Nanobody substitutions at the surface of a short-chain dehydrogenase/reductase

The target is a short-chain dehydrogenase/reductase family protein from Pentapetalae: MENNPRSSSSLPLAGRVAIVTGATRGMGREIAIHLHSLGARVTINYVSSSSKAELLVQELNDSSQPKSAIAVRADVSDPDEINNLFDQTEQEFGSKVHIVVNCAGVLDPKYPSLSETTLEDFDKTFTINTRGSFLCCKEAAKRVMRGGGGRIIMMSTSMVGGLAPGYGVYAASKAAVETMVKVLAKELKGSRITANCVAPGPVATEMFFAGKSDEMVKICLQGLVLWGGSVSQRILPRLLGFWPVMVGNGSMVKLLEPMEALLSRK

The starting binder is a nanobody of 116 residues: QLQLVESGGGLVQAGGSMRLSCAASGSIDFSPFGWHRQAPGKQRELVAAIVDDETKYDDSVKGRFTISRDNTKNTVYLQMNSLKVEDTAVYYCARRSPDVNGDIYWGQGTQVTVSS

Modelled complex:
Amino acid sequence: MENNPRSSSSLPLAGRVAIVTGATRGMGREIAIHLHSLGARVTINYVSSSSKAELLVQELNDSSQPKSAIAVRADVSDPDEINNLFDQTEQEFGSKVHIVVNCAGVLDPKYPSLSETTLEDFDKTFTINTRGSFLCCKEAAKRVMRGGGGRIIMMSTSMVGGLAPGYGVYAASKAAVETMVKVLAKELKGSRITANCVAPGPVATEMFFAGKSDEMVKICLQGLVLWGGSVSQRILPRLLGFWPVMVGNGSMVKLLEPMEALLSRK
Amino acid sequence: QLQLVESGGGLVQAGGSMRLSCAASGSIDFSPFGWHRQAPGKQRELVAAIVDDETKYDDSVKGRFTISRDNTKNTVYLQMNSLKVEDTAVYYCARRSPDVNGDIYWGQGTQVTVSS
């Protein structure tokens, strides 16, 4: 049943401002659309796909909620561009940022073994995945509104726990992100900002290949709607490809781990 | 550079069978794979998908088509039985990156023609 959010009630994220990096495709695009559908004003970050970013912004701004989306180019590995991303978001929406979701990332499409990975490909992977996430975390920790239920979400991967050939450098780059986010969550204690990683695995292929990823997005973001809420431990990840997530209120970090890794830790 | 190579297409009579193969250049572990098809004048549509041991099929092929994989050969298959003229299309193998960026890598496609 569709709800007309502008005619009947306040939406869960009404008044919230979100930045989604890597938002013109994949999960980042779906997350941006989902946050917007919940009432958030959303900055669509991109690097190379300006036409896709502008088309998405046009689609979102066709609602009765004027100036609800903007597009901002930023390479997440460039500290000045990350700074500008936050500056433009605050300027255009007249508000501090509440939600930051970093979906920018790369994976070497050759799936090389560790011994066959070139230094150039290693550096490219860590520059975007690890340095980029660090810069996003660093700026978000300074600029996300304190006391307002802020959310910092970094994308990891189930490959950190799954450990498959061809994923060595990619998984390592994301493991570093998980560690940084765990520390950041402890540092944010008392701010009412939570910091979490979401570690997507291979999920129901119908949802990805058919473009029906809405259920995955809802699971990844369920903590964003629970203002001041407690962490839930009960998720059924086998069906959806996500592992159990506990979303903290600024005092801890939980990760989606592969089901086999979770089971083997007994 | 070629990541996916389809083979096994061709001409077949209605009611017949055919198996398509998709050879990947690297490990296929943990990667979602799918077979899509595009009939003349129509949009490309998902036919079957596989991730590890989980499969999904379009309703039009359920019970007739089987997707499978062989990780030791880095190959994904589509077994097509009880073929109908409506199954005529170019069939594409697709690999989705497990990264959240959602990149899709396509093969070049193989023609399947079902004659009445």
């Amino acid at each position: 049943m569709e709800n007309n959010p502008r005619s009947s009630s306040s939406l869960p994220l009404a008044g919230r401002v979100a930045i989604v990096t890597g938002a013109t495709r994949g999960m980042g695009r779906e997350i941006a659309i989902h946050l917007h559908s919940l009432g958030a004003r959303v900055t669509i970050n991109y690097v190379s796909s300006s036409s896709k970013a502008e088309l998405l912004v046009q689609e979102l701004n066709d609602s009765s909620q004027p100036k609800s989306a903007i597009a901002v180019r930023a390479d997440v590995s460039d500290p000045d561009e990350i700074n500008n991303l936050f500056d433009q978001t605050e300027q255009e929406f007249g508000s501090k940022v509440h939600i930051v979701v970093n979906c920018a990332g790369v994976l070497d499409p050759k799936y090389p073994s560790l011994s066959e990975t070139t230094l150039e490909d290693f550096d490219k992977t860590f520059t975007i995945n690890t340095r980029g996430s660090f810069l996003c975390c660093k700026e978000a920790a300074k600029r996300v509104m304190r006391g307002g239920g802020g959310r910092i979400i970094m994308m990891s991967t189930s490959m950190v726990g799954g450990l498959a050939p061809g994923y060595g450098v990619y998984a390592a780059s994301k493991a570093a992100v998980e560690t940084m986010v765990k520390v950041l969550a402890k540092e944010l204690k008392g701010s009412r900002i939570t910091a979490n990683c979401v570690a997507p695995g291979p999920v129901a292929t119908e949802m990805f290949f058919a473009g029906k990823s809405d259920e995955m997005v809802k699971i990844c973001l369920q903590g964003l709607v629970l203002w001041g809420g407690s962490v839930s431990q009960r998720i059924l990840p086998r069906l959806l490809g996500f592992w159990p997530v506990m979303v903290g209120n600024g005092s801890m970090v939980k990760l989606l781990e592969p089901m086999e890794a979770l089971l083997s830790r007994k | 550079q070629l990541q996916l190579v389809e083979s096994g297409g061709g001409l077949v009579q209605a009611g017949g069978s055919m198996r398509l193969s998709c050879a990947a250049s690297g490990s296929i572990d943990f990667s979602p794979f799918g077979w899509h098809r595009q009939a003349p004048g129509k949009q490309r549509e998902l036919v079957a998908a596989i991730v590890d041991d989980e499969t999904k099929y379009d309703d039009s092929v359920k019970g007739r088509f089987t997707i499978s994989r062989d990780n030791t050969k880095n190959t994904v298959y589509l077994q097509m039985n009880s073929l109908k003229v409506e199954d005529t299309a170019v069939y594409y193998c697709a690999r989705r990156s497990p990264d959240v960026n959602g990149d899709i890598y396509w093969g070049q496609g193989t023609q399947v023609t079902v004659s009445s």

Numbering is sequential along each chain and follows no antibody scheme. All structures and binding effects described here are computed predictions, not measurements.

The site combines loops and helices. Binder CDR1 lies against target Met159, Ala164 and Tyr167, and CDR2 against target Pro202, Thr205 and Glu206. CDR3 reaches a largely hydrophobic pocket formed by target Met27, Cys103, Met155 and Pro200.

The first variant, with isoleucine in place of Ser27 and serine in place of Asp103, is much less likely to bind than the start, by the model. Binder Ser27 only grazes target Pro165, whereas Asp103 forms a salt bridge with target Arg25. Losing that charge pair is a plausible cause, but the variant cannot be placed reliably. The start remains the working design.

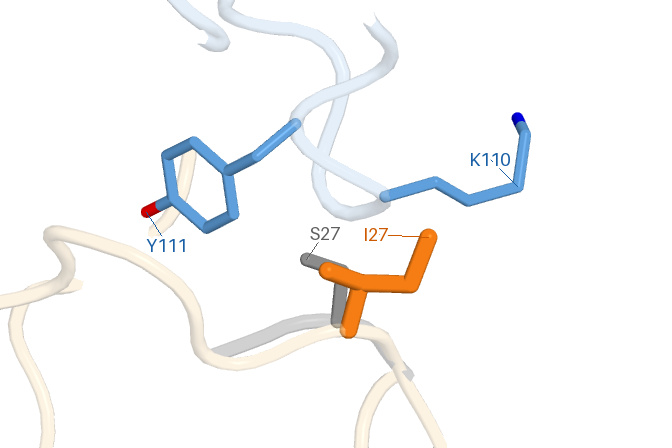
Isoleucine (orange) in place of Ser27 (gray), with target Lys110 and Tyr111 (blue) and the old binder laid onto the new pose. Here and below, any dashes link polar atoms that lie close in one sampled model; the text goes by what most predictions agree on, which may be fewer bonds.

Tyrosine in place of Arg96 makes binding more likely, by the model. This CDR3 arginine rests against target Phe208 and Phe209. Tyrosine keeps only Phe209, which binder Ala49 and Val51 now also touch, while binder Gln3 reaches target Lys110. An aromatic ring may suit this hydrophobic patch better than a charge does. Tyr96 enters the working design.

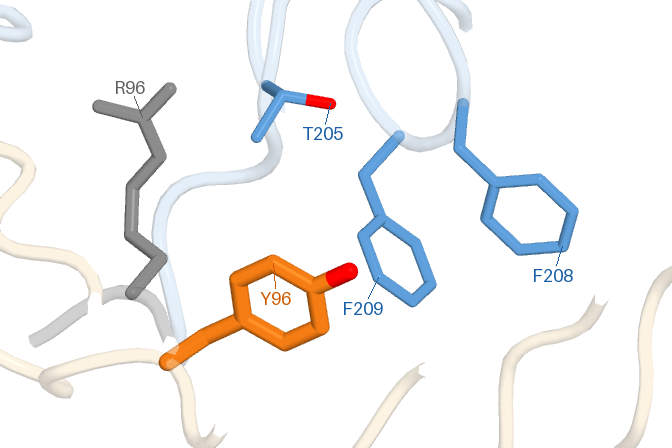
Tyrosine in place of Arg96, with target Thr205, Phe208 and Phe209.

With phenylalanine in place of both Lys56 and Ser97, the model finds binding much less likely. In the working design, Lys56 in CDR2 brushes target Phe208, and Ser97 in CDR3 brushes target Leu107 and Tyr111. There may be too little room for one or both rings, though no dependable pose shows this. Neither is kept.

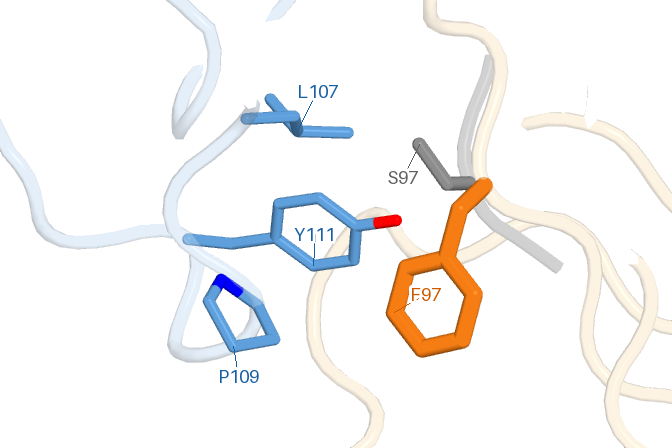
Phenylalanine in place of Ser97, with target Leu107, Pro109 and Tyr111.

A variant with tyrosine in place of Phe30 and glutamate in place of Tyr96 is predicted to be less likely to bind. In a shifted pose, binder Tyr30 retains target Ala164 and adds Met159 and Pro202. Binder Glu96 hydrogen-bonds to the backbone of target Glu206 and Met207, but binder positions 49, 51 and 96 all lose target Phe209. That hydrophobic loss may outweigh the gains, and the pair is dropped.

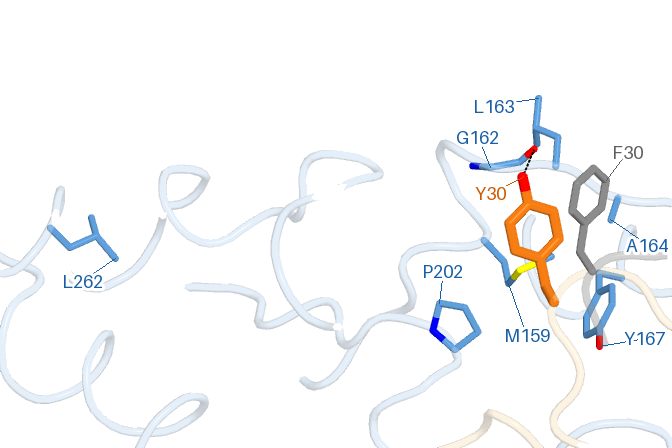
Tyrosine in place of Phe30, with target Met159, Ala164 and Pro202.

Valine in place of Pro98, together with alanine in place of Val100, makes the nanobody more likely to bind, by the model. Binder Val98 keeps target Tyr167 but loses Leu107. Binder Ala100 retains the packing and backbone hydrogen bond with target Met27 while giving up the rest of the pocket. Binder Asp99 loses its hydrogen bond to target Tyr170, but CDR1 gains contacts with target Pro165 and Thr205. A smaller CDR3 tip may let the loops settle better, although neither substitution is isolated. Both are carried forward.

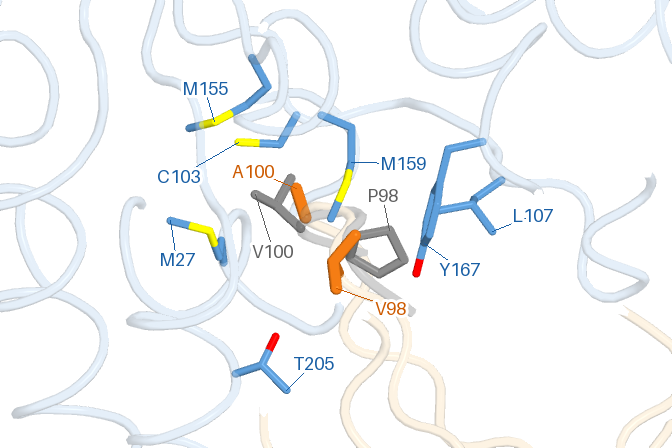
Valine in place of Pro98 and alanine in place of Val100, with target Met27, Met155 and Tyr167.

Leucine in place of Asp29 and tyrosine in place of Ala100 leave binding much less likely in the model. Binder Leu29 stays on target Pro165. Binder Tyr100 fills the pocket and hydrogen-bonds to target Lys174 and the Ala104 backbone, yet CDR2 loses target Pro202 and Glu206. Filling the pocket may come at the expense of the fit elsewhere. The working design is unchanged.

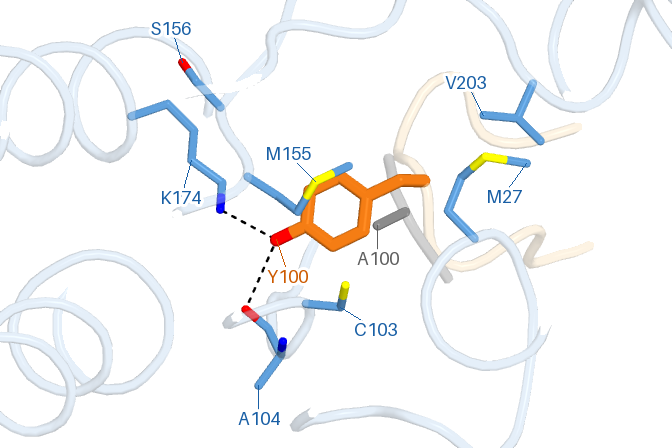
Tyrosine in place of Ala100, with target Met27, Ala104, Met155 and Lys174.

Proline in place of Phe30, paired with glycine in place of Arg95, gives a variant much less likely to bind, by the model. The substitutions remove side chains that touch target Ala164 and Tyr111, respectively, and both could alter loop shape. No reliable pose emerges to separate these effects, and neither is retained.

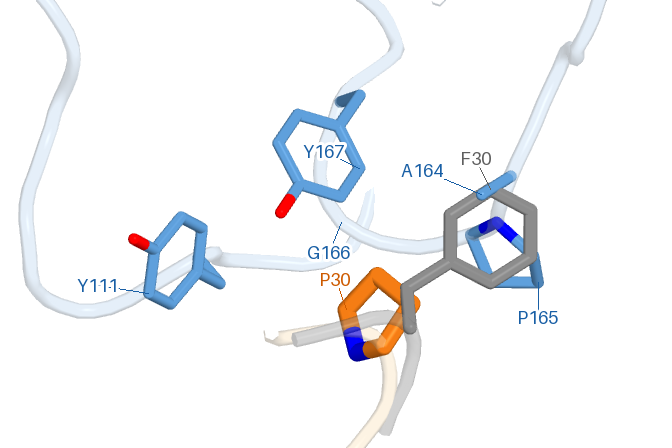
Proline in place of Phe30, with target Ala164, Pro165 and Tyr167 and the old binder laid onto the new pose.

On its own, phenylalanine in place of Arg95 makes predicted binding much less likely. The ring still meets target Tyr111, but the pose shifts and binder Ser31 loses its hydrogen bond to target Tyr167. Arginine's charge or flexibility may help position the nanobody from the base of CDR3. Arg95 stays.

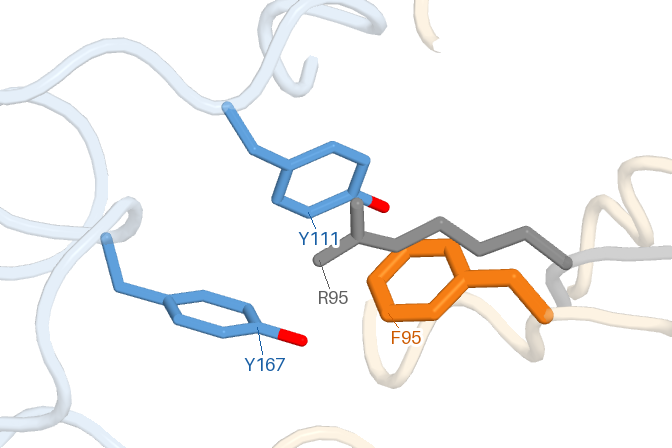
Phenylalanine in place of Arg95, with target Tyr111 and Tyr167.

With lysine in place of Ser27 and arginine in place of Tyr105, the nanobody is much less likely to bind, by the model. Binder Ser27 hydrogen-bonds to the backbone of target Pro165, and Tyr105 lies against target Pro109. Neither replacement holds a lasting contact, and the pose moves. Long, positive side chains may fit these loops poorly, and both are discarded.

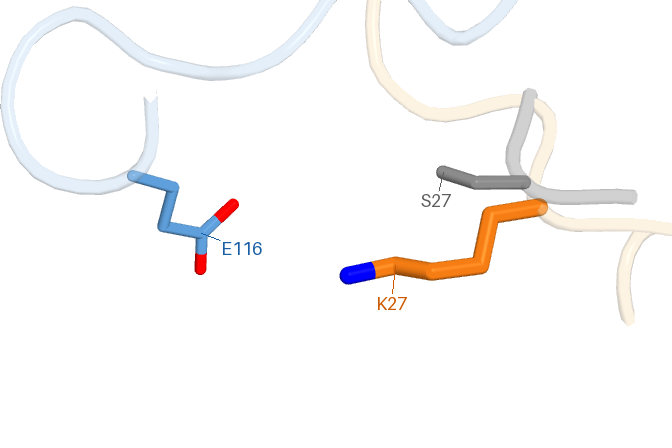
Lysine in place of Ser27, with target Glu116 and the old binder laid onto the new pose.

Methionine in place of Ile50 and phenylalanine in place of Val98 make binding much less likely, according to the model. Binder position 50, in CDR2, has no persistent target contact in either form. Binder Phe98 keeps target Tyr167 and adds Met159, Gly201 and Pro202, but the pose shifts and binder Ser27 and Asp29 leave target Pro165. The ring may displace CDR1, though an internal effect of the methionine remains possible. Neither is adopted.

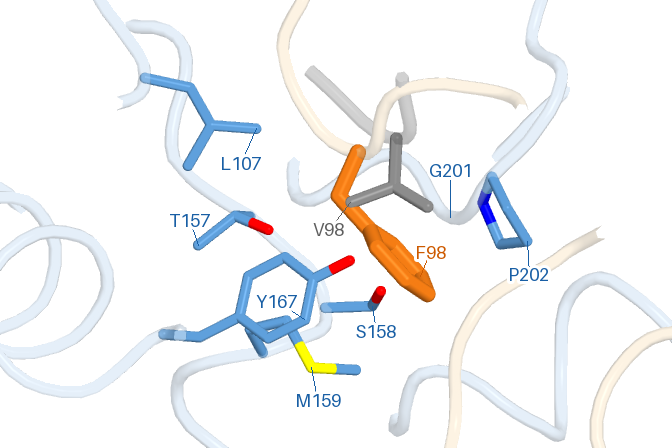
Phenylalanine in place of Val98, with target Met159, Tyr167, Gly201 and Pro202.

A variant carrying isoleucine in place of Asp29 and glutamine in place of Tyr105 is more likely to bind, by the model. Binder Ile29 offers target Pro165 a nonpolar partner, and Gln105 trades packing against target Pro109 for a hydrogen bond to its backbone. Binder Ser27 loses its hydrogen bond, while Phe30 gains target Gly162 and binder Asp99 regains its bond to target Tyr170. Either substitution could be responsible, and both join the working design.

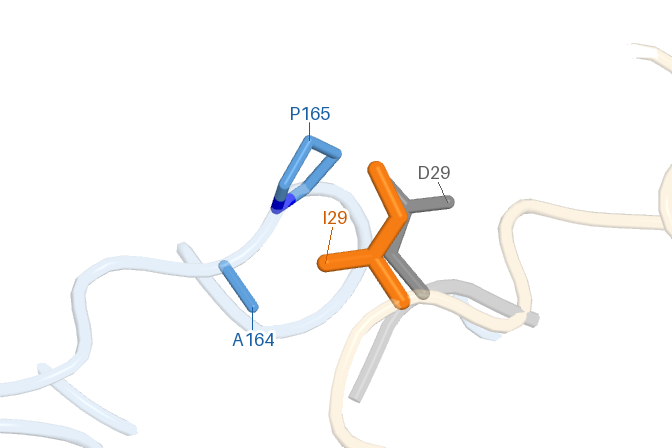
Isoleucine in place of Asp29, with target Ala164 and Pro165.

Given threonine in place of Ser27 and tyrosine in place of Pro32, the model finds binding much less likely. Binder Tyr32 keeps target Pro202 and adds Met159, but the pose changes. Binder positions 27 and 29 leave target Pro165, and binder Ser31 loses its bond to target Tyr167. The compact, rigid proline may help shape CDR1. The pair is set aside.

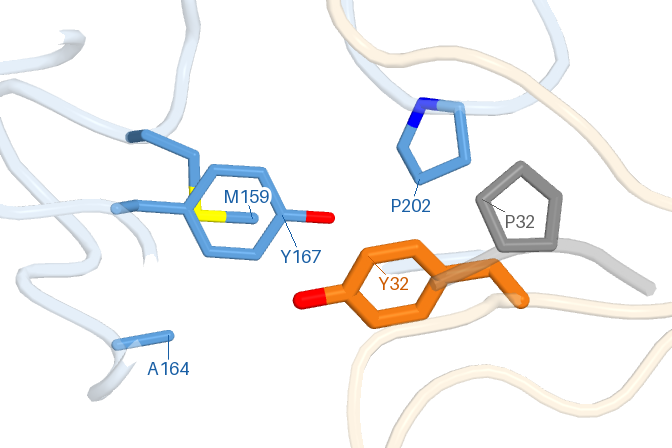
Tyrosine in place of Pro32, with target Met159, Tyr167 and Pro202.

Tyrosine in place of Glu54 and leucine in place of Val98 make predicted binding less likely. In CDR2, position 54 loses target Met259. Val98 in the working design now touches target Met159, Tyr167, Tyr170 and Pro202, and leucine misses Tyr170. Neighbouring binder Asp99 loses its hydrogen bond to target Tyr170 and its salt bridge to Lys174, which may explain the decline. Neither substitution is kept.

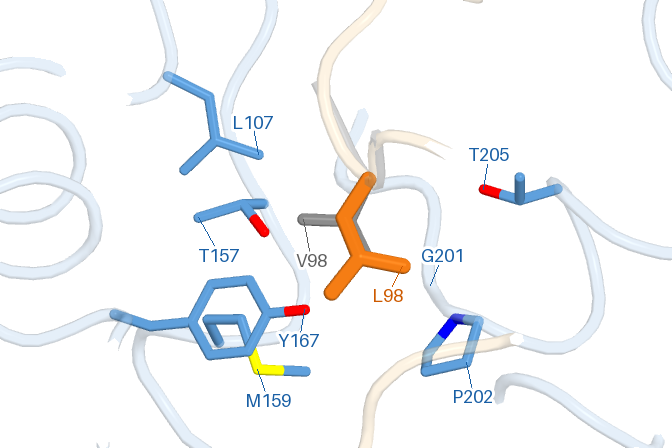
Leucine in place of Val98, with target Met159, Tyr167 and Pro202.

Isoleucine in place of Val98 leaves the nanobody about as likely to bind, by the model. Branched near the backbone like valine, it keeps the same target partners. Binder Ala100 exchanges target Met155 for Cys103, and binder Asp99 loses its salt bridge to target Lys174, suggesting that this bridge alone is not decisive. Val98 stays.

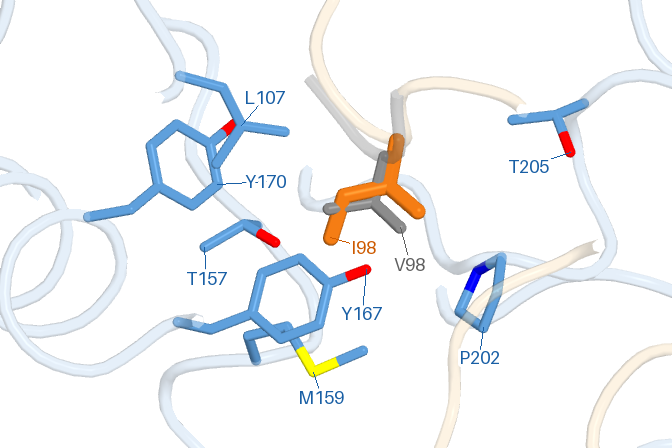
Isoleucine in place of Val98, with target Met159, Tyr167, Tyr170 and Pro202.

Restoring aspartate in place of Ile29 and valine in place of Ala100 makes binding much less likely in the model. Binder Asp29 still touches target Pro165, and Val100 adds target Cys103 and Pro200. However, binder Phe30, Asp99 and Asn101 lose their links to target Gly162, Lys174 and Gly105, respectively. Bulk in the pocket, charge beside the proline, or both may be the cause. The working design stands.

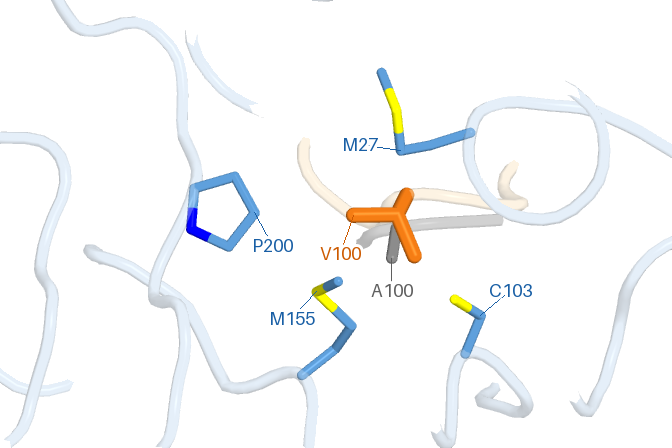
Valine in place of Ala100, with target Met27, Cys103, Met155 and Pro200.

The best design overall carries Ile29, Tyr96, Val98, Ala100 and Gln105. By the model, it is much more likely to bind than the start, and its interface is predicted with moderate confidence.

Its sequence is: QLQLVESGGGLVQAGGSMRLSCAASGSIIFSPFGWHRQAPGKQRELVAAIVDDETKYDDSVKGRFTISRDNTKNTVYLQMNSLKVEDTAVYYCARYSVDANGDIQWGQGTQVTVSS

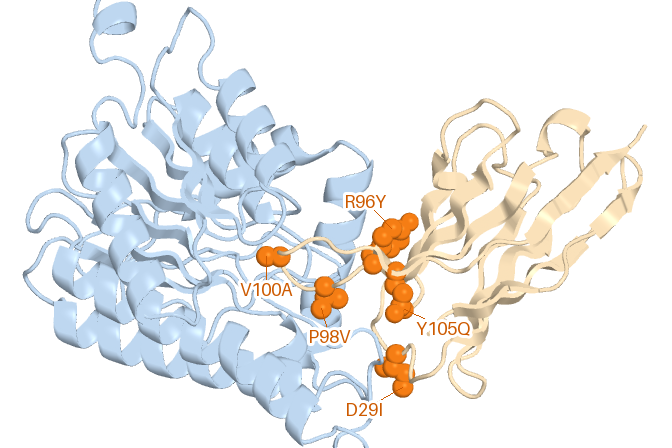
The final complex, with the target pale blue, the binder pale orange and side chains that differ from the start as orange spheres.

For this target, the predictions favor a compact CDR3 tip. Binder position 98 suits valine or isoleucine against target Met159, Tyr167, Tyr170 and Pro202. Binder position 100 appears to suit alanine, which preserves the backbone bond to target Met27. Tyrosine is favored over arginine at binder position 96, although it has no steady contact in the final complex.

Polar binder residues surround this tip: Arg95 meets target Tyr111, Asp99 meets target Tyr170 and Lys174, Asp103 pairs with target Arg25, and Asn101 and Gln105 hydrogen-bond to the target backbone. In CDR1, the predictions favor small Ser27 and nonpolar Ile29, Phe30 and Pro32 along target Met159, Ala164, Pro165 and Pro202, with binder Ser31 bonded to target Tyr167.

The predictions disfavor aromatic rings at binder positions 32, 95, 97, 98 and 100, and positive charges at 27 and 105. Except at position 95, these warnings rest on paired substitutions. Extra local contact tends not to improve predicted binding when it loosens the neighbouring loops' hold on the target.